The starting design is an antibody Fv that sits with its heavy chain (HC) against a helical face of a gammaproteobacterial BolA family transcriptional regulator, and its light chain (LC) over an adjoining loop.

Target: MTDNEIIELIQAELPDARVRPDGEGCNFRIAVTSDAFVGKSLLQQHQILNRILKPALESGELHAVTYDTRTPDS

Starting design: VH: QVQLVQSGAEVKKPGSSVKVSCKASGYTSSSFVLNWVRQAPGQGLEYLGIIFSFIGSANYNEKFKGRVTITADKSTSTAYMELSSLRSEDTAVYYCAREEGSFDVGIKGPDVWGQGTMVTVSS VL: DVVMTQSPLSLPVTLGQPASISCRSSQSLLYSNGKAYLYWFQQRPGQSPRRLIYQGSNLDSGVPDRFSGSGSGTDFTLKISRVEAEDVGVYYCMQIVGSLRTFGQGTKLEIK

The predicted pose of the binder on its target:
Amino acid sequence: MTDNEIIELIQAELPDARVRPDGEGCNFRIAVTSDAFVGKSLLQQHQILNRILKPALESGELHAVTYDTRTPDS
Amino acid sequence: QVQLVQSGAEVKKPGSSVKVSCKASGYTSSSFVLNWVRQAPGQGLEYLGIIFSFIGSANYNEKFKGRVTITADKSTSTAYMELSSLRSEDTAVYYCAREEGSFDVGIKGPDVWGQGTMVTVSS
Amino acid sequence: DVVMTQSPLSLPVTLGQPASISCRSSQSLLYSNGKAYLYWFQQRPGQSPRRLIYQGSNLDSGVPDRFSGSGSGTDFTLKISRVEAEDVGVYYCMQIVGSLRTFGQGTKLEIK
Repeated sequence: MTDNEIIELIQAELPDARVRPDGEGCNFRIAVTSDAFVGKSLLQQHQILNRILKPALESGELHAVTYDTRTPDS
Repeated sequence: QVQLVQSGAEVKKPGSSVKVSCKASGYTSSSFVLNWVRQAPGQGLEYLGIIFSFIGSANYNEKFKGRVTITADKSTSTAYMELSSLRSEDTAVYYCAREEGSFDVGIKGPDVWGQGTMVTVSS
Repeated sequence: DVVMTQSPLSLPVTLGQPASISCRSSQSLLYSNGKAYLYWFQQRPGQSPRRLIYQGSNLDSGVPDRFSGSGSGTDFTLKISRVEAEDVGVYYCMQIVGSLRTFGQGTKLEIK
């Protein structure tokens, strides 16, 4: 997947998200800042992204993904 | 430069299905993200769903759950919207529209619209 | 469920005069990044919709600067400083909250 494709997937669910993918092919580190993470544990924040990216993870378009999640004020 | 060209008008009987196509051209990439929107005669705009061509995944308006199927063919740069179990109230112009996003600005919404496809459902 | 309410539904305007169209949301469209995910579209008679304003107040490329968008969380306004004959059509607001996209009912602008 490309950086733009990852950004488009995440922003379609989280329209405010600032998304910075770093990687290539199916292996990415993805930094995401969004209001959706406010009041959520780190596990819950990552679960939100896993739900959004589930189609890409199941198809194998993404494989090794790590998340760096932040609230807008952090 | 980017254009969306839709299939021609259709007349259908109640209970049948319709499949509208939307071909994207002028892109340098085979990837596209398209919204589907309809407009009944004399009425407003109604959102149906969105397709992400690069993974073949779609999200739907819950109002149409179970009746709408949105698909894409990357090799032809074409998206499809199929509506089943047609009723007279499904008579509308159906539009596809390109989703525009920017990682620095966030989602900018539909920017390029197809010409529309009239679907008439009558007995 | 987000409800979008436009007013007025019909707007007759004298050529060259200002016009103002209101859109109200049942919940706030403002995010902590300071942006409201509210969009304005113009549909001229017999044409597809055209984007005018994105994210509350940003004017789309090629849209005349007599158009402007403003507003806060739940209340938004599209203004035309001087109405021209080409401005006839129906204007829609649209919201994005999560994956949901909802249009207002539309405002029909006419020259009287």

Every structure and every effect on binding described here is computed, not measured. Numbering runs sequentially along each chain, and residues without an HC or LC prefix belong to the target.

HC Phe52, HC Phe54 and HC Ile55 gather around Leu9 on the target's first helix. HC Ile107, LC Tyr37 and LC Ile96 surround Pro15 in the loop that follows, while LC Ser32 hydrogen-bonds to Asp35.

With glutamine in place of HC Ser102, the complex is predicted to hold much as before. Both residues hydrogen-bond to Gln11 through the backbone, which probably makes the side chain secondary. A new backbone bond from HC Phe103 to Gln11 brings no evident benefit, and the starting design remains the parent sequence.

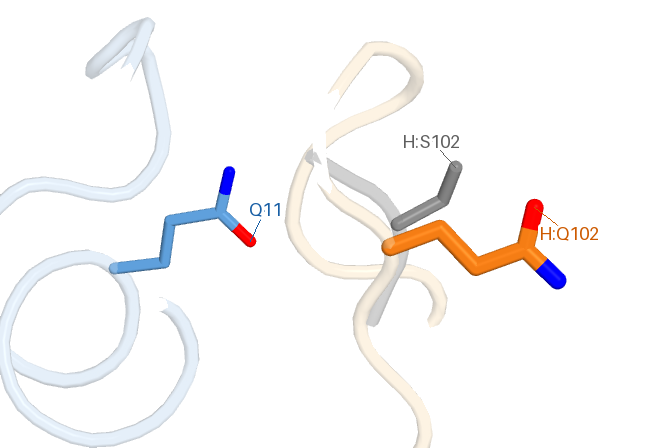
Glutamine in place of HC Ser102 beside Gln11, with the old side chain gray, the new one orange and target residues blue. Each close-up shows one of several predicted models, with close polar atoms joined by dashes; the text counts only contacts that most of the models share.

Here's the deal with phenylalanine in place of HC Glu99: predicted binding is far better. The glutamate has no steady contact, whereas the ring lies against Glu8, Gln11 and Ala12. It likely helps by covering the helix surface and removing a negative charge near Glu8. This variant becomes the parent sequence.

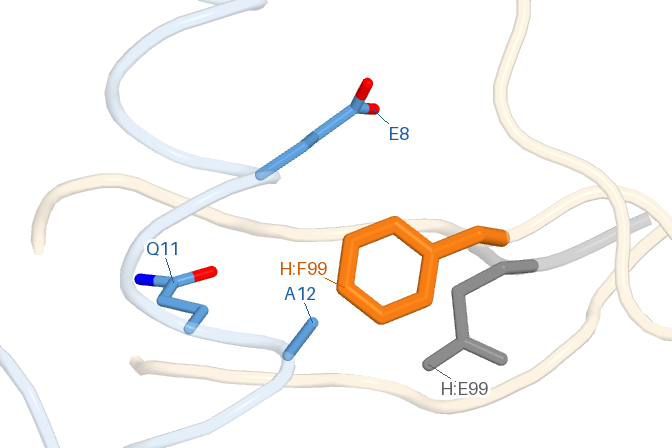
Phenylalanine in place of HC Glu99, with Glu8, Gln11 and Ala12.

If we put leucine in place of HC Ser57, tyrosine in place of HC Ser102, phenylalanine in place of HC Gly106 and methionine in place of HC Ile107, the predicted verdict is severe impairment. In the parent, these positions touch Pro55, Gln11 and the Pro15 loop. The variant cannot be placed reliably, so its contacts offer no explanation, and it is dropped.

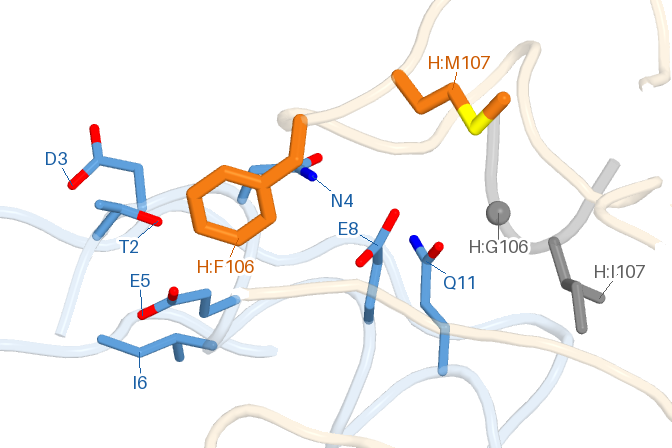
Phenylalanine in place of HC Gly106 and methionine in place of HC Ile107, overlaid on the parent's pose, with target residues including Asp3, Glu8 and Gln11.

Owing to serine in place of HC Phe52 and lysine in place of LC Gly98, the modelled complex weakens greatly. Neither newcomer holds a contact, and the ring's packing against Leu9 and Ala12 disappears. At Glu61, a salt bridge from HC Lys74 replaces contact with HC Ile55. I suspect the missing ring, though the mutations are not separated. Neither is kept.

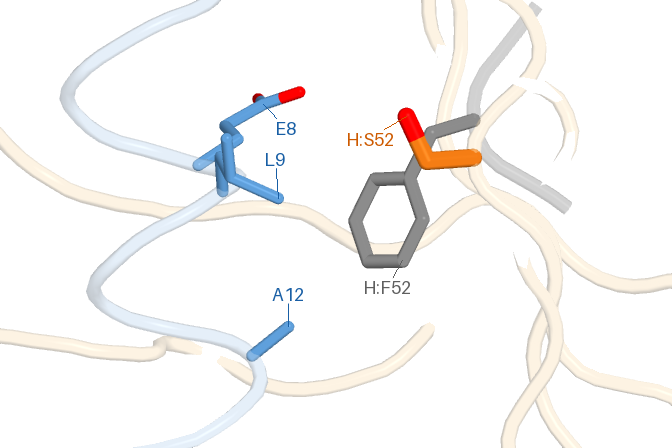
Serine in place of HC Phe52, with Glu8, Leu9 and Ala12.

As for asparagine in place of LC Lys35, the variant is expected to bind about the same. Neither side chain steadily engages the target, and the parent sequence stands.

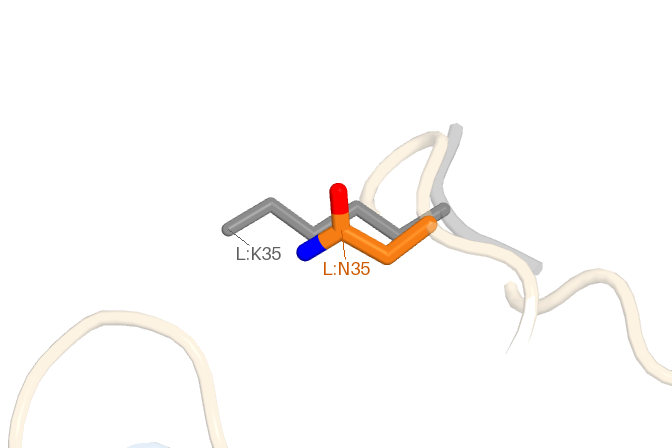
Asparagine in place of LC Lys35, with no target residue near enough to draw.

Introduce aspartate in place of LC Ser32 and histidine in place of LC Gly98, and the prediction is impaired binding. The serine's hydrogen bonds to Asp35 give way to a carboxylate that rests against Asp35 and Pro72, with Asp73 close by. Repulsion among these acids plausibly outweighs the histidine's new hydrogen bond to the Glu13 backbone. The pair is discarded.

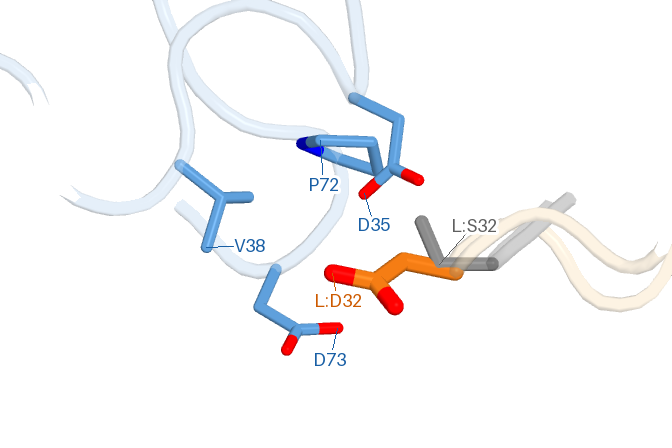
Aspartate in place of LC Ser32, with Asp35, Val38, Pro72 and Asp73.

With threonine in place of HC Phe103, the computed complex stays about as strong. Packing against Ile7 goes, but the Arg20 contact and the main-chain hydrogen bond with Val19 survive, suggesting that the ring is dispensable. The parent sequence is unchanged.

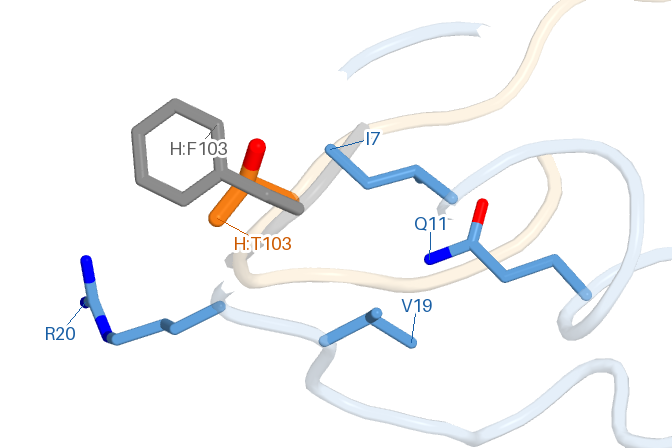
Threonine in place of HC Phe103, with Ile7, Gln11, Val19 and Arg20.

Here's how valine in place of HC Phe52 and threonine in place of HC Ser102 fare: predicted binding is far worse. Threonine preserves the backbone bond to Gln11, while valine reaches Leu9 but no longer Ala12. Suspicion again falls on losing the ring, for which a smaller hydrophobic group seems a poor substitute. Both mutations are left behind.

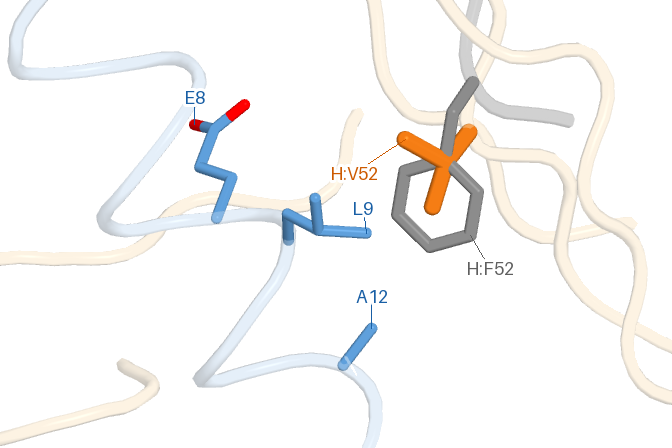
Valine in place of HC Phe52, with Glu8, Leu9 and Ala12.

If histidine goes in place of HC Ser57 and threonine in place of HC Val105, the computed verdict is improvement. Histidine leans on Pro55 as serine does, perhaps with more surface, and threonine grazes Pro15 where valine has no lasting contact. These modest differences don't reveal which mutation matters. Both enter the parent sequence.

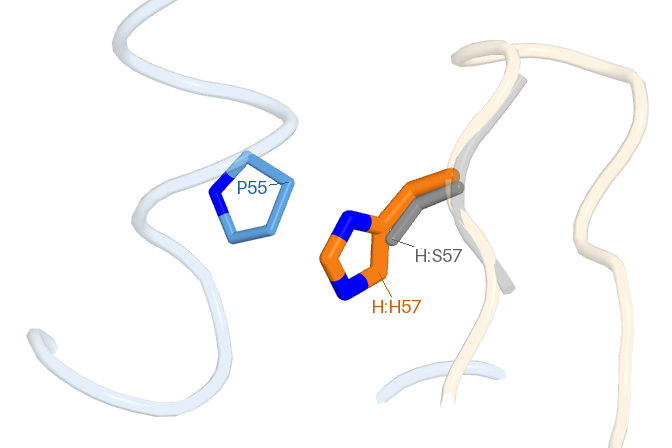
Histidine in place of HC Ser57, with Pro55.

With tyrosine in place of HC Phe103, the complex keeps roughly its predicted strength. The main-chain bond with Val19 persists, and added packing against Ile7 and Arg20 apparently counts for little. The parent retains phenylalanine.

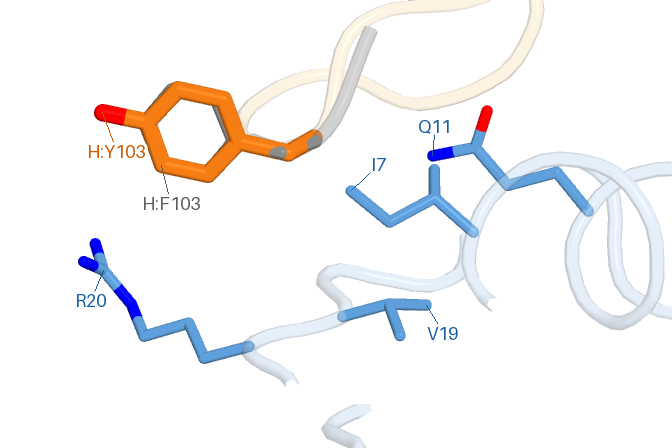
Tyrosine in place of HC Phe103, with Ile7, Gln11, Val19 and Arg20.

Take leucine in place of LC Tyr37 and methionine in place of LC Gly98: this variant is expected to bind worse. Tyrosine spans Pro15 and Asp16, but leucine covers only Pro15. Methionine, like glycine, merely brushes the stretch from Ala12 to Pro15. Either lost coverage or unproductive bulk could be responsible, and neither mutation is retained.

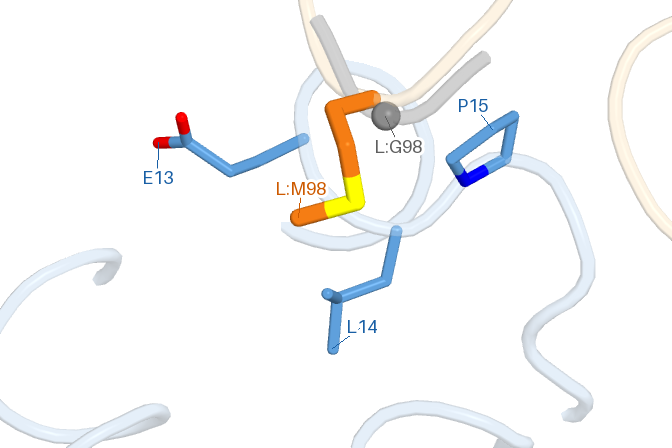
Methionine in place of LC Gly98, with Glu13, Leu14 and Pro15.

Put threonine in place of HC Val33, lysine in place of HC Phe103, proline in place of HC Gly106 and glycine in place of LC Ser99, and the prediction is improved binding. Threonine turns a packing contact with Glu8 into a hydrogen bond. Lysine forms a salt bridge with Asp3 and lies along Ile7, and proline settles against Asp16 and Arg18 where glycine only skims the loop. LC position 99 remains marginal.

Nearby, the main-chain bond with Val19 passes from HC position 103 to HC Asp104, whose backbone also bonds to Arg18, and the HC Gly101 backbone bonds to Glu8. A better polar match to this acidic surface is plausible, but credit belongs to the group, which joins the parent sequence.

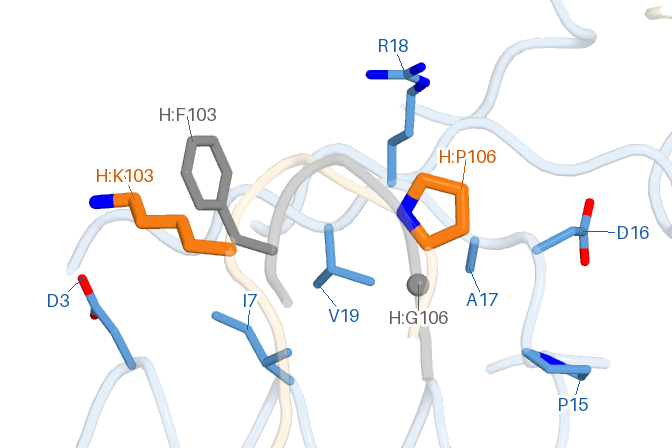
Lysine in place of HC Phe103 and proline in place of HC Gly106, with Asp3, Ile7 and Pro15 through Val19.

With asparagine in place of LC Lys35, now on this parent, the modelled complex is about as stable as before. The position again has no steady contact either way, and lysine stays.

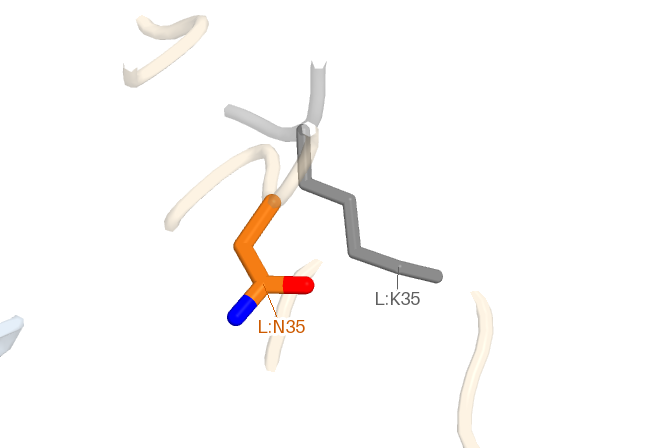
Asparagine in place of LC Lys35, with no target residue within drawing range.

Here's the story with tryptophan in place of HC Lys103 and isoleucine in place of HC Thr105: predicted binding is worse. Tryptophan gives up the Asp3 salt bridge and only grazes Ile7, Val19 and Arg20. Isoleucine meets Arg18 but lacks threonine's backbone bond to Gln11, and HC Asp104 loses its hold on Arg18 through Arg20. The bulkier pair may seat the loop less well, and it is set aside.

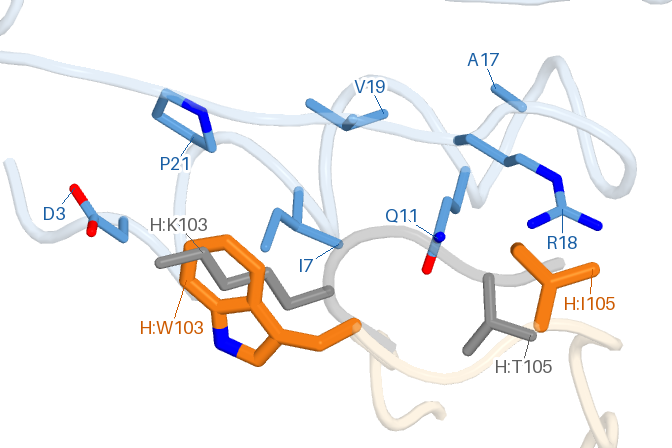
Tryptophan in place of HC Lys103 and isoleucine in place of HC Thr105, with target residues including Asp3, Ile7, Gln11 and Arg18.

If threonine is introduced in place of HC Pro106, the computed verdict is essentially no change. Proline's packing against Asp16 and Arg18 vanishes, along with the Asp3 salt bridge and the HC Asp104 backbone bonds. Meanwhile HC Thr105 meets Arg18, LC Tyr37 bonds to the Pro15 backbone, and LC Gly99 makes a main-chain bond with Glu13. These gains may compensate, so none of the lost contacts looks indispensable. Proline stays.

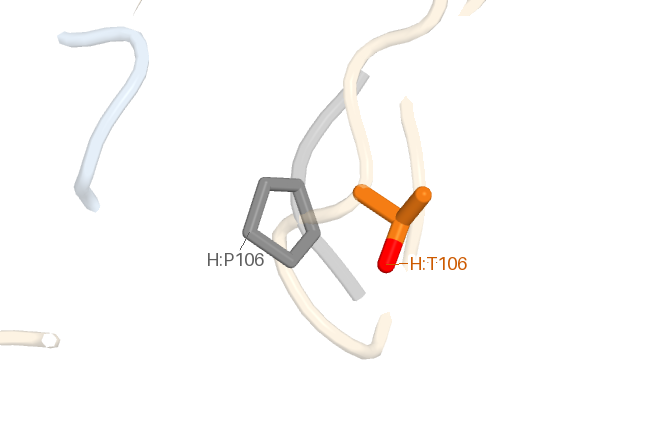
Threonine in place of HC Pro106, with the parent overlaid on the new pose and no target residue close enough to show.

Owing to aspartate in place of HC Phe52, histidine in place of HC Phe99, arginine in place of LC Tyr37 and leucine in place of LC Gly99, the complex is predicted to weaken sharply. The parent's aromatic rings here cover Glu8, Leu9, Gln11, Ala12 and Asp16. Replacing them with polar or charged groups is probably costly, but no trustworthy pose emerges to confirm that, and the variant is dropped.

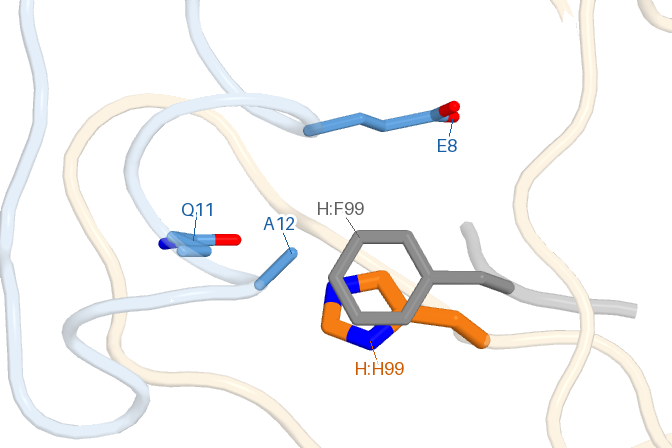
Histidine in place of HC Phe99, with Glu8, Gln11 and Ala12.

The best design overall is therefore the standing parent sequence: VH: QVQLVQSGAEVKKPGSSVKVSCKASGYTSSSFTLNWVRQAPGQGLEYLGIIFSFIGHANYNEKFKGRVTITADKSTSTAYMELSSLRSEDTAVYYCARFEGSKDTPIKGPDVWGQGTMVTVSS VL: DVVMTQSPLSLPVTLGQPASISCRSSQSLLYSNGKAYLYWFQQRPGQSPRRLIYQGSNLDSGVPDRFSGSGSGTDFTLKISRVEAEDVGVYYCMQIVGGLRTFGQGTKLEIK

It carries HC Thr33, HC His57, HC Phe99, HC Lys103, HC Thr105, HC Pro106 and LC Gly99. Its interface is modelled with confidence, and its predicted binding is far better than the starting design's.

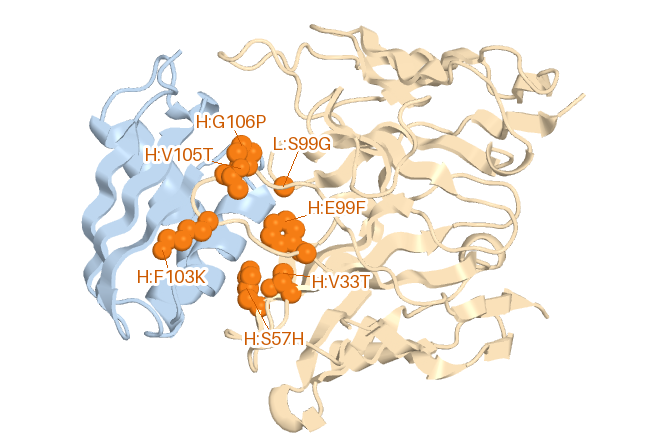
The final complex, with the target pale blue, the binder pale orange and side chains that differ from the start as orange spheres.

Above all, the predictions favor aromatic cover for the target's first helix. Phenylalanine at HC 99, over Glu8, Gln11 and Ala12, is the one gain traced to a single mutation. Phenylalanine at HC 52 covers Leu9 and Ala12, and every variant lacking it fares far worse, though always alongside other mutations.

Around that core, they favor polar partners for the target's acids, namely threonine at HC 33, serine at LC 32 and perhaps lysine at HC 103, together with tyrosine at LC 37, histidine at HC 57 and threonine at HC 105. All these preferences rest on combined mutations. HC 101 to 107 binds largely through its backbone and tolerates several single substitutions, while LC 35 appears indifferent. The predictions argue against shrinking HC 52, placing an acid beside Asp35, or loading the third HC loop with several bulky residues at once. Glycine remains the safer choice at LC 98, since every paired mutation that replaces it lowers predicted binding.